# Editing a minibinder against halocyanin

The target is halocyanin from Halobacteria, possibly a single domain of it.

Target sequence: MGNNYFDPIGLHVDPGTTVRFEIAAGAHSATAYENRIPSDASAFDSGVISSGAFKHTFEEPGTYDYYCIPHRSVGMVGRTVVGNPGGPVEESPIPDGDVPESDAIVEQGAIAYGSSTGGDGNSDGGMMGVPGWGLARG

Starting binder sequence: QLEEWEKLVKEFDEDPEANAEKVVLRYAELMKEIKDKGKRDKIEKGLQYVGTRYMTGPMRAYIQ

Here is the predicted structure of the unmutated complex.
């Protein structure tokens, strides 16, 4: 059994893109933080599902944070950037876990869960002060 | 309703494999029916308890 996570944990799409959130194992939801999506965007909530998939079409540009209802307290969170970063999410860190910075998500297109490229911040010595492609560290 | 939910969470805890789908389906039903915030909070806490102990794995996202 793996841990509970969204993979990719960060995803960049164009406005109008449909994303399919699929159960690989376990039971999960993709549930938007209502105060961490673009102000004109509609919140989404797949409900808790144990099989199949939930589809959402992202129309409004900006940054969307979301969580899993059953696994919120253990940090199961994700981020999708639509077009360019923006919105309330950029003013404060996600409350229930960690996600990559929006600029890194745009640069990389998708950031896999477990990657050490979560932002431009300090690293454990593998960072050369440029946006990383997941510099090998060990 | 709430007492039955609490029993189901206990049954899940005793045999998670046998009861995982039942817990998910019942949660969805109860959250559609129950409007009282206090009861909804208790049901959600029960689901989080179950989730911290089981229902593990990834949810994957694909562009279509």
């Amino acid at each position: 059994m793996g841990n509970n996570y969204f993979d990719p944990i960060g995803l960049h799409v164009d406005p109008g893109t449909t994303v399919r959130f699929e159960i690989a194992a376990g039971a999960h939801s993709a549930t938007a933080y209502e105060n961490r999506i673009p102000s004109d965007a509609s919140a989404f909530d797949s409900g808790v599902i144990s099989s199949g998939a939930f589809k959402h079409t992202f129309e409004e540009p900006g940054t969307y944070d979301y969580y899993c209802i059953p696994h919120r307290s253990v940090g199961m969170v994700g981020r999708t950037v639509v077009g360019n970063p923006g919105g309330p999410v950029e003013e404060s860190p996600i409350p229930d876990g960690d996600v990559p910075e929006s600029d890194a998500i745009v640069e990389q297109g998708a950031i896999a869960y477990g990657s050490s490229t979560g932002g431009d911040g300090n690293s454990d010595g593998g960072m050369m002060g440029v946006p990383g492609w997941g510099l090998a560290r060990g | 309703q709430l007492e039955e939910w609490e029993k189901l969470v206990k049954e899940f805890d005793e045999d998670p494999e046998a009861n995982a789908e039942k817990v998910v389906l019942r949660y969805a039903e109860l959250m559609k029916e129950i409007k009282d915030k206090g009861k909804r909070d208790k049901i959600e806490k029960g689901l989080q308890y179950v989730g911290t102990r089981y229902m593990t794995g990834p949810m994957r996202a694909y562009i279509q």

All structures and outcomes here were computed rather than measured, with each effect judged by how a predicted interface scored.

## Gly57Gln and Met59Arg

Both edits fell in the binder's strand. Gly57 hydrogen-bonded through its backbone to target Asn4 and His28. Met59 paired with the target's backbone at Tyr5 and Asp7 and packed against Phe6, Phe21, His28, Ser29 and Ile49.

This candidate was far inferior to the starting design by the score, and no reliable pose emerged. Burying a charge among largely nonpolar groups is costly, and glutamine may have crowded the glycine's site, but the effects could not be separated.

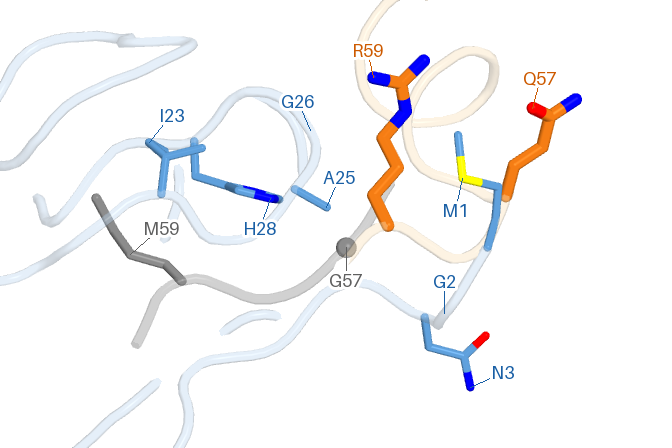
Met59Arg and Gly57Gln, laid onto the earlier pose near target Asn3, Ile23 and His28, with old side chains gray, new ones orange and target residues blue. Only one of the repeated predictions is pictured each time, with dashes for its possible hydrogen bonds; the description keeps to bonds found in a majority of the models.

## Thr52His and Gly57Tyr

Thr52, in the binder's third helix, only grazed target Pro70, His71, Ser73 and Val74, while Gly57 bonded to target Asn4 and His28.

By the score, the pair was inferior to the starting design. The model could not place the binder with confidence. Glycine allows close backbone approaches that a tyrosine ring might block, although the histidine could also have contributed.

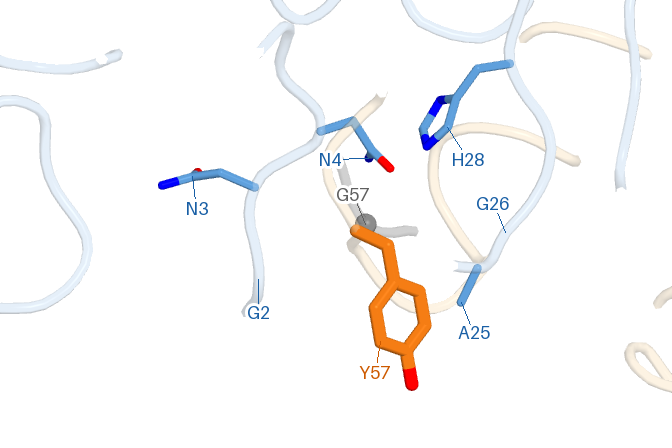
Gly57Tyr beside target Asn3, Asn4, Gly26 and His28.

## Met55Lys and Met59Phe

Met55, in the loop before the binder's strand, packed on target Ala27 and made backbone hydrogen bonds to it and to His71. Met59 occupied the pocket around target Phe6 and Phe21.

The candidate was about level with the starting design and was not kept. Phe59 preserved the backbone pairing and also reached target Glu22, Ile23 and Ala30. Lys55 merely brushed target Gly26 and Ala27, and binder Thr56 and Pro58 each lost a backbone bond. A fuller pocket may have offset a looser loop.

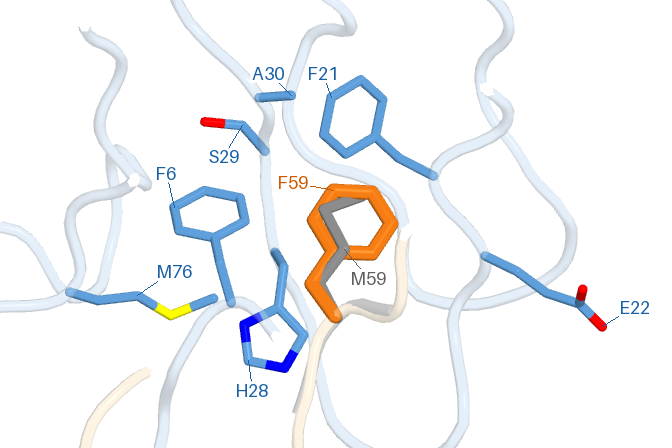
Met59Phe among target Phe6, Phe21, His28 and Ala30.

## Ala61Ile and Tyr62Leu

Farther along the binder's strand, Ala61 bonded to the backbone of target Asp7 and touched Phe21. Tyr62 bonded to the backbone of target Arg20 and lay against Glu22.

The score was essentially unchanged, so the starting design stayed. Both backbone bonds survived. Ile61 added packing with target Phe6, Val19 and Tyr66, whereas Leu62 lost Glu22. The gain and loss may have cancelled, or backbone pairing may matter most here.

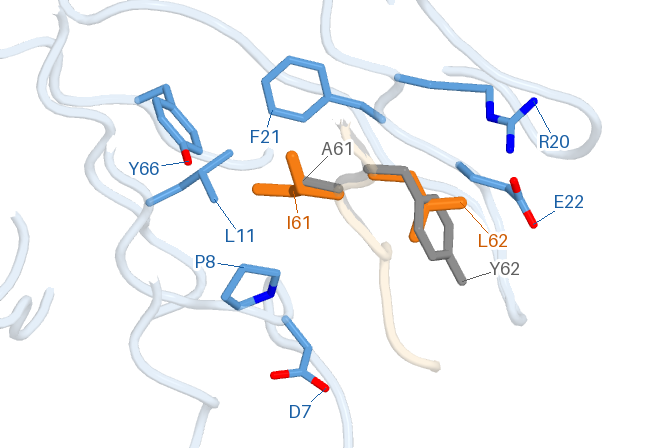
Ala61Ile and Tyr62Leu near target Asp7, Arg20, Phe21, Glu22 and Tyr66.

## Pro58Thr and Tyr62Phe

Binder Pro58 packed on target Tyr5 and Ala24 and made backbone bonds with Ala24 and Ala25. Tyr62 rested on target Glu22, paired with Arg20.

Again the result was comparable to the starting design, and the edits were dropped. Thr58 added hydrogen bonds to target Tyr5 and His28, and Phe62 packed on both Arg20 and Glu22. However, binder Arg60 lost its salt bridge to target Asp7, so the new contacts may have been a trade.

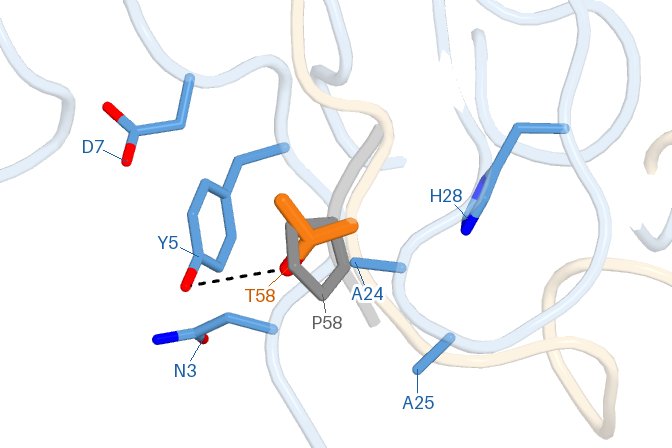
Pro58Thr beside target Tyr5, Ala24, Ala25 and His28.

## Tyr27Phe and Met59Pro

Tyr27, in the binder's second helix, leaned on target Val48. Met59 supplied both pocket packing and backbone bonds to target Tyr5 and Asp7.

The score rated this candidate inferior to the starting design, and its pose was uncertain. Proline is the likelier cause: it lacks the amide hydrogen used in strand pairing and cannot reach far into a pocket. Tyr27Phe removed only a hydroxyl, though it was not tested alone.

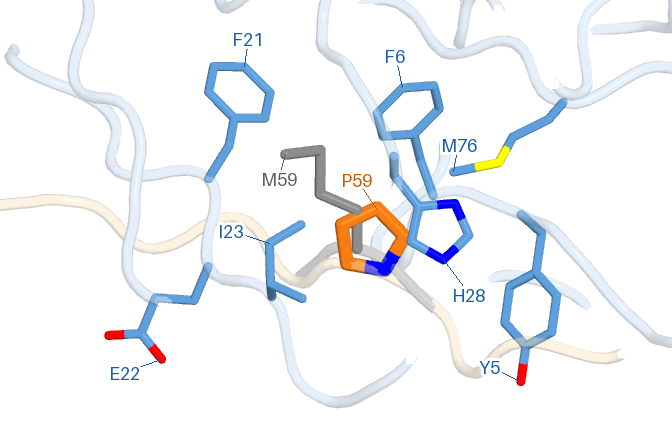
Met59Pro near target Tyr5, Phe6, Phe21 and His28.

## Leu47Ile and Met55Leu

Leu47, in the binder's third helix, packed on target Val48 and Pro70. Met55 lay on target Ala27, with backbone bonds to Ala27 and His71.

This candidate was superior by the score and became the current lead. Ile47 retained both contacts, and Leu55 kept the packing and the His71 bond, though not the Ala27 bond. Binder Gln48 gained a hydrogen bond to the backbone of target Ile69. The altered nonpolar shapes may have seated the helix and loop better, but neither edit could be credited alone.

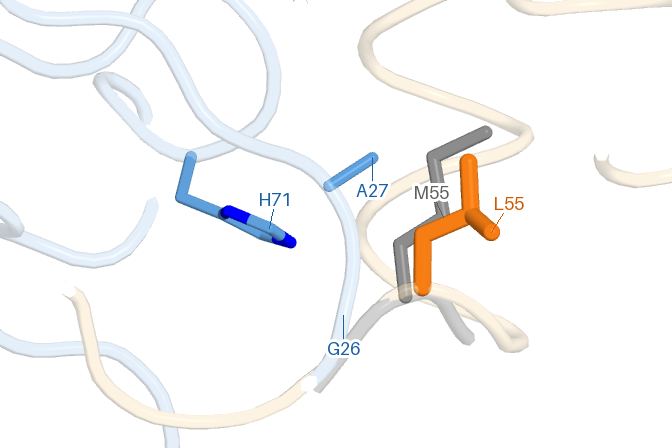
Met55Leu beside target Gly26, Ala27 and His71.

## Val24Met and Gln48Glu

Val24, in the binder's second helix, touched target Val48 and Ser50. Gln48, in the third, packed on target Pro70 and bonded to the backbone of Ile69.

The edits gave a design inferior to the current lead by the score. Met24 lay on target Pro70 instead, Glu48 only skimmed Ser73 and Val74, and binder Glu44 lost target Ile69. The helices apparently shifted, perhaps because methionine is longer or because glutamate's side chain cannot donate a hydrogen bond.

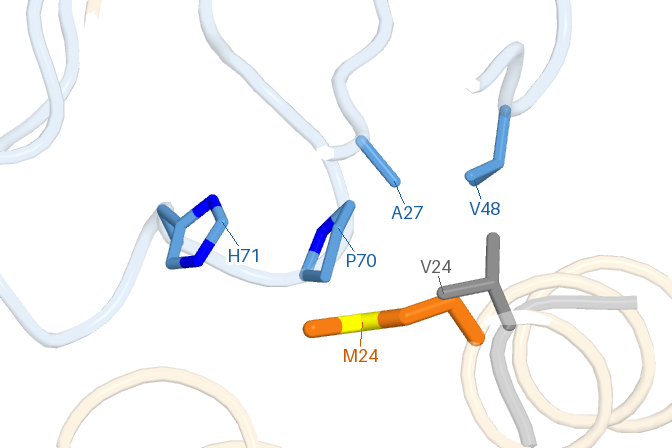
Val24Met near target Val48, Pro70 and His71, with the old binder laid onto the new pose.

## Gln48Glu and Thr56Pro

Binder Gln48 contacted target Ile69 and Pro70. Thr56, in the binder's loop, packed on target Asn4 and shared a backbone bond with Gly26.

By the score, this combination was inferior to the current lead. Pro56 kept the Gly26 bond and packed on target Gly2. Glu48 made only faint contact with Ile69 and Pro70, and binder Glu44 again lost Ile69. Positions 44 and 48 lie one helical turn apart, so two glutamates there may have repelled each other.

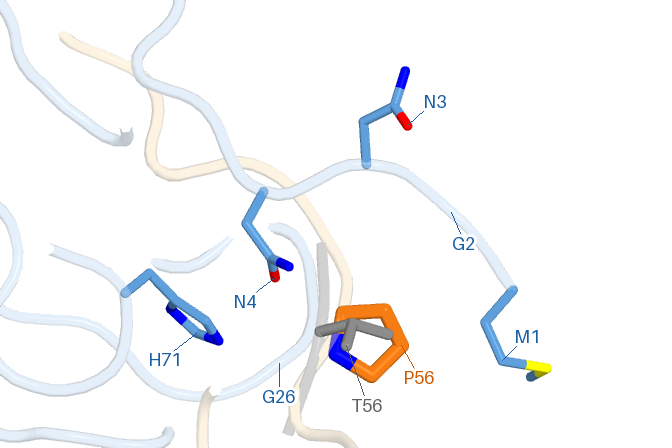
Thr56Pro near target Gly2, Asn4 and Gly26.

## Tyr27Trp and Gly57Leu

Binder Tyr27 packed on target Val48, and the backbone of Gly57 bonded to target Asn3, Asn4 and His28.

The candidate proved inferior to the current lead, with no dependable pose to inspect. Tryptophan's bulk could have interfered, but the result also fitted the idea that position 57 has little room for a side chain.

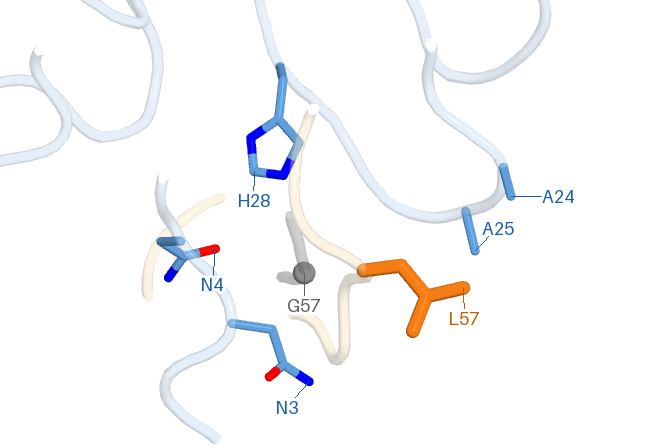
Gly57Leu near target Asn3, Asn4, Ala25 and His28.

## Arg26Ser and Glu44Trp

Arg26, in the binder's second helix, had no lasting target contact. Glu44, in the third, packed on target Ile69.

Superior by the score, this candidate took over as the current lead. Trp44 also packed on Ile69, where a broad ring plausibly suits the nonpolar surface better than a carboxylate. The second helix changed its grip: binder Glu21 bonded to target Ser50, and Leu25 replaced Val24 and Tyr27 against target Val48. Binder Gln48 lost its Ile69 bond. Ser26 made no steady contact but could have influenced the rearrangement.

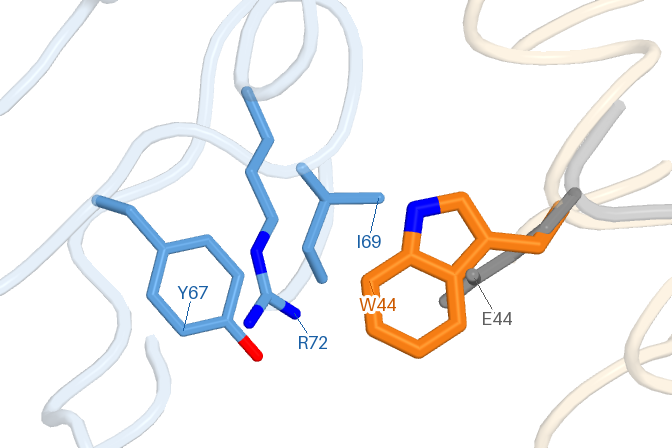
Glu44Trp beside target Tyr67, Ile69 and Arg72, with the old binder laid onto the new pose.

## Glu6Arg and Gly57Arg

Glu6, in the binder's first helix, had no consistent target contact. Gly57 made backbone bonds to target Asn3, Tyr5, Asn4 and His28.

The score placed this candidate far below the current lead. Arg6 still had no steady partner. Arg57 packed on target Asn4 and Ala25 but lost the Asn4 and Tyr5 bonds, while binder Leu25 and Ala28 came away from target Val48. Accommodating a side chain at 57 probably displaced the binder, although the charge reversal at 6 could not be excluded.

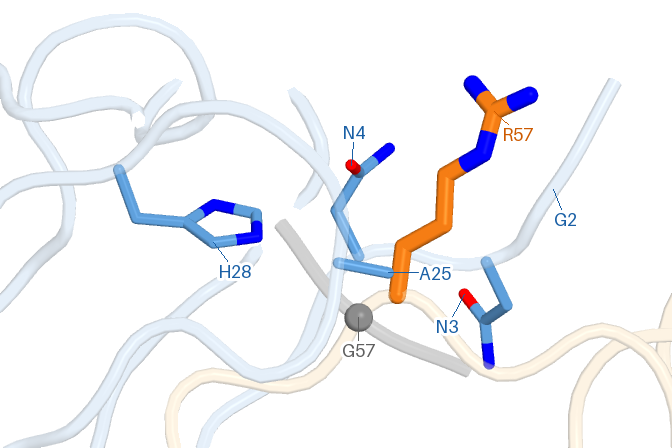
Gly57Arg near target Asn3, Asn4, Ala25 and His28, with the old binder laid onto the new pose.

## Trp44Met and Leu55Phe

Binder Trp44 covered target Ile69. Leu55 packed on target Gly26 and Ala27, with backbone bonds to Ala27 and His71.

The resulting design was inferior to the current lead by the score. Met44 scarcely reached Ile69, and Phe55 kept only its Ala27 contacts, with binder Tyr54 taking over the His71 bond. Binder Glu21 and Leu25 lost target Ser50 and Val48, respectively. Position 44 may need a broad ring, and position 55 something more compact.

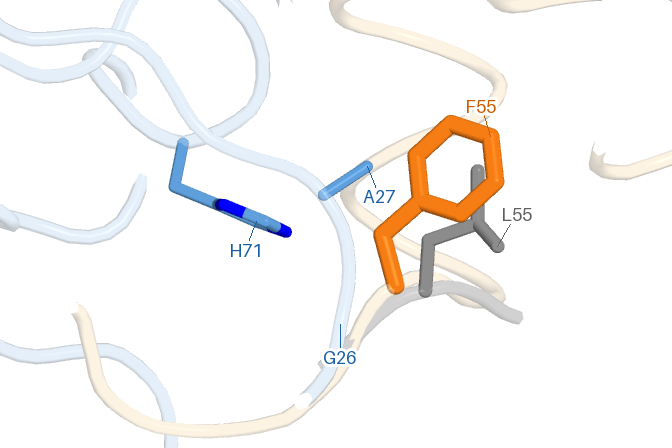
Leu55Phe beside target Gly26, Ala27 and His71.

## Pro58Asn and Ile63Arg

In the binder's strand, Pro58 packed on target Tyr5 and Ala24, and Ile63 on target Leu11, Val13 and Thr17.

This candidate also came out inferior to the current lead. Asn58 lost the Ala24 packing but gained a backbone bond to target His28. Arg63 kept its packing and bonded to the backbones of target His12 and Gly109. Binder Glu21 and Leu25 again lost their holds on target Ser50 and Val48. The local contacts did not clearly explain the decline, though a charge may suit the patch at 63 poorly.

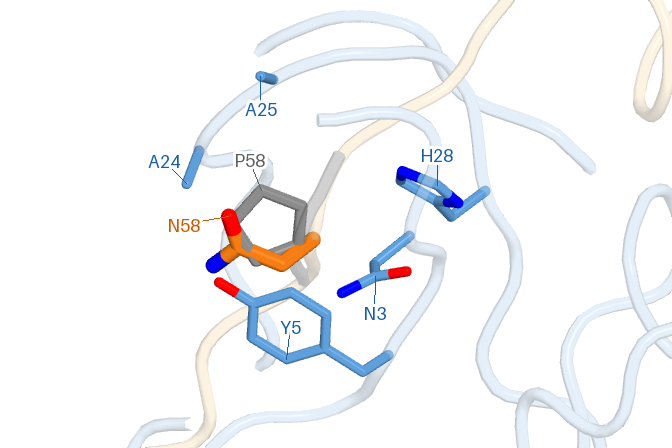
Pro58Asn beside target Tyr5, Ala24, Ala25 and His28.

## Gln48Glu and Thr56Pro, with Trp44 present

The same pair was applied to a lead that now carried Ser26 and Trp44. Here binder Gln48 hydrogen-bonded to target Ser73, while Thr56 packed on target Asn4 and bonded to Gly26.

This time the candidate was far superior by the score and became the current lead. Glu48 kept the Ser73 bond, Pro56 kept the Gly26 bond, and binder Trp44 gained one to the backbone of target Ile69. These modest changes did not fully explain so large a gain. Proline may have stiffened the loop, while Glu48 now had a hydroxyl partner and no glutamate at 44 to repel it. The same edits can thus have opposite effects in different surroundings.

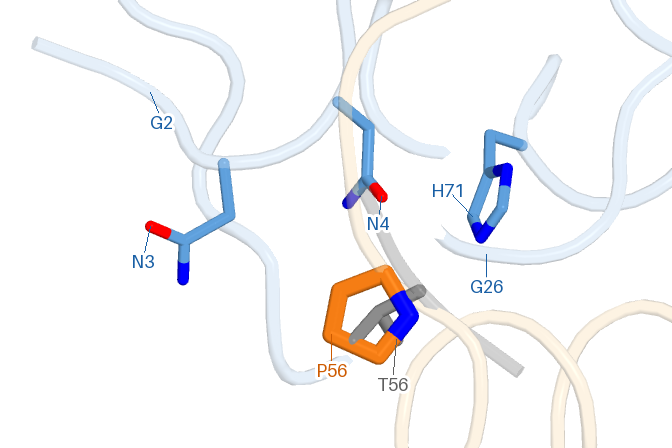
Thr56Pro near target Asn3, Asn4, Gly26 and His71.

## Leu25Phe and Glu48Lys

Leu25, in the binder's second helix, packed on target Val48, Ile49 and Ser50. Glu48 hydrogen-bonded to target Ser73.

By the score, the candidate was far inferior to the current lead, and no trustworthy pose was found. Phenylalanine may have been too bulky, or lysine may have lost the Ser73 bond and brought a positive charge near target Arg72.

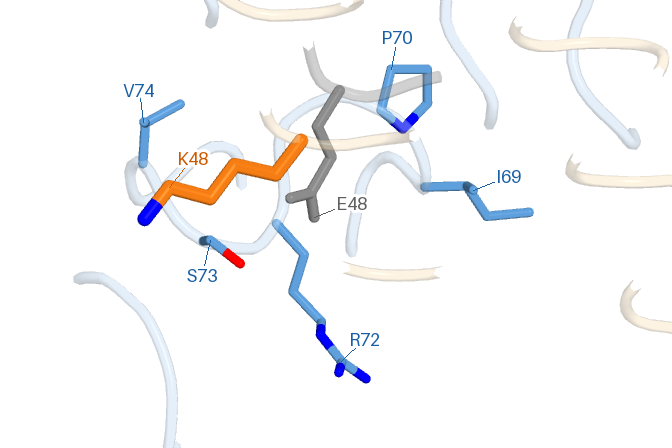
Glu48Lys near target Ile69, Pro70, Arg72 and Ser73.

## The final design and what halocyanin asks of a binder

The best design overall carried Arg26Ser, Glu44Trp, Leu47Ile, Gln48Glu, Met55Leu and Thr56Pro. It was far superior to the starting design by the score, with a confidently predicted interface.

Final binder sequence: QLEEWEKLVKEFDEDPEANAEKVVLSYAELMKEIKDKGKRDKIWKGIEYVGTRYLPGPMRAYIQ

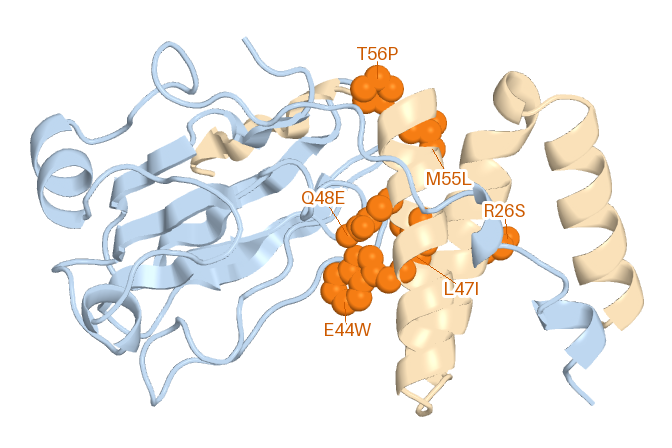
The final complex, with the target pale blue, the binder pale orange and side chains that differ from the start as orange spheres.

The predictions favor a binder strand, residues 57 to 63, paired with the target's backbone around Tyr5 to Asp7 and Arg20 to Ala25. They favor glycine at 57, a large nonpolar residue at 59 for the target's Phe6 and Phe21 pocket, and isoleucine at 63. Positions 58, 61 and 62 tolerated some variation. In the preceding loop, leucine at 55 and proline at 56 fit against target Gly26 and Ala27.

On the helices, the predictions favor binder Trp44 against target Tyr67, Ile69 and Arg72, and Ile47 on target Pro70. Binder Leu25 covers target Val48 to Ser50, with Glu21 bonding to Ser50. Glutamate at 48, facing target Ser73, was favored only alongside Ser26, Trp44 and Pro56.

They argue against bulky side chains at 57, proline or arginine at 59, lysine at 48, and glutamates at both 44 and 48. Because every candidate paired two edits, these single-position preferences remain inferences.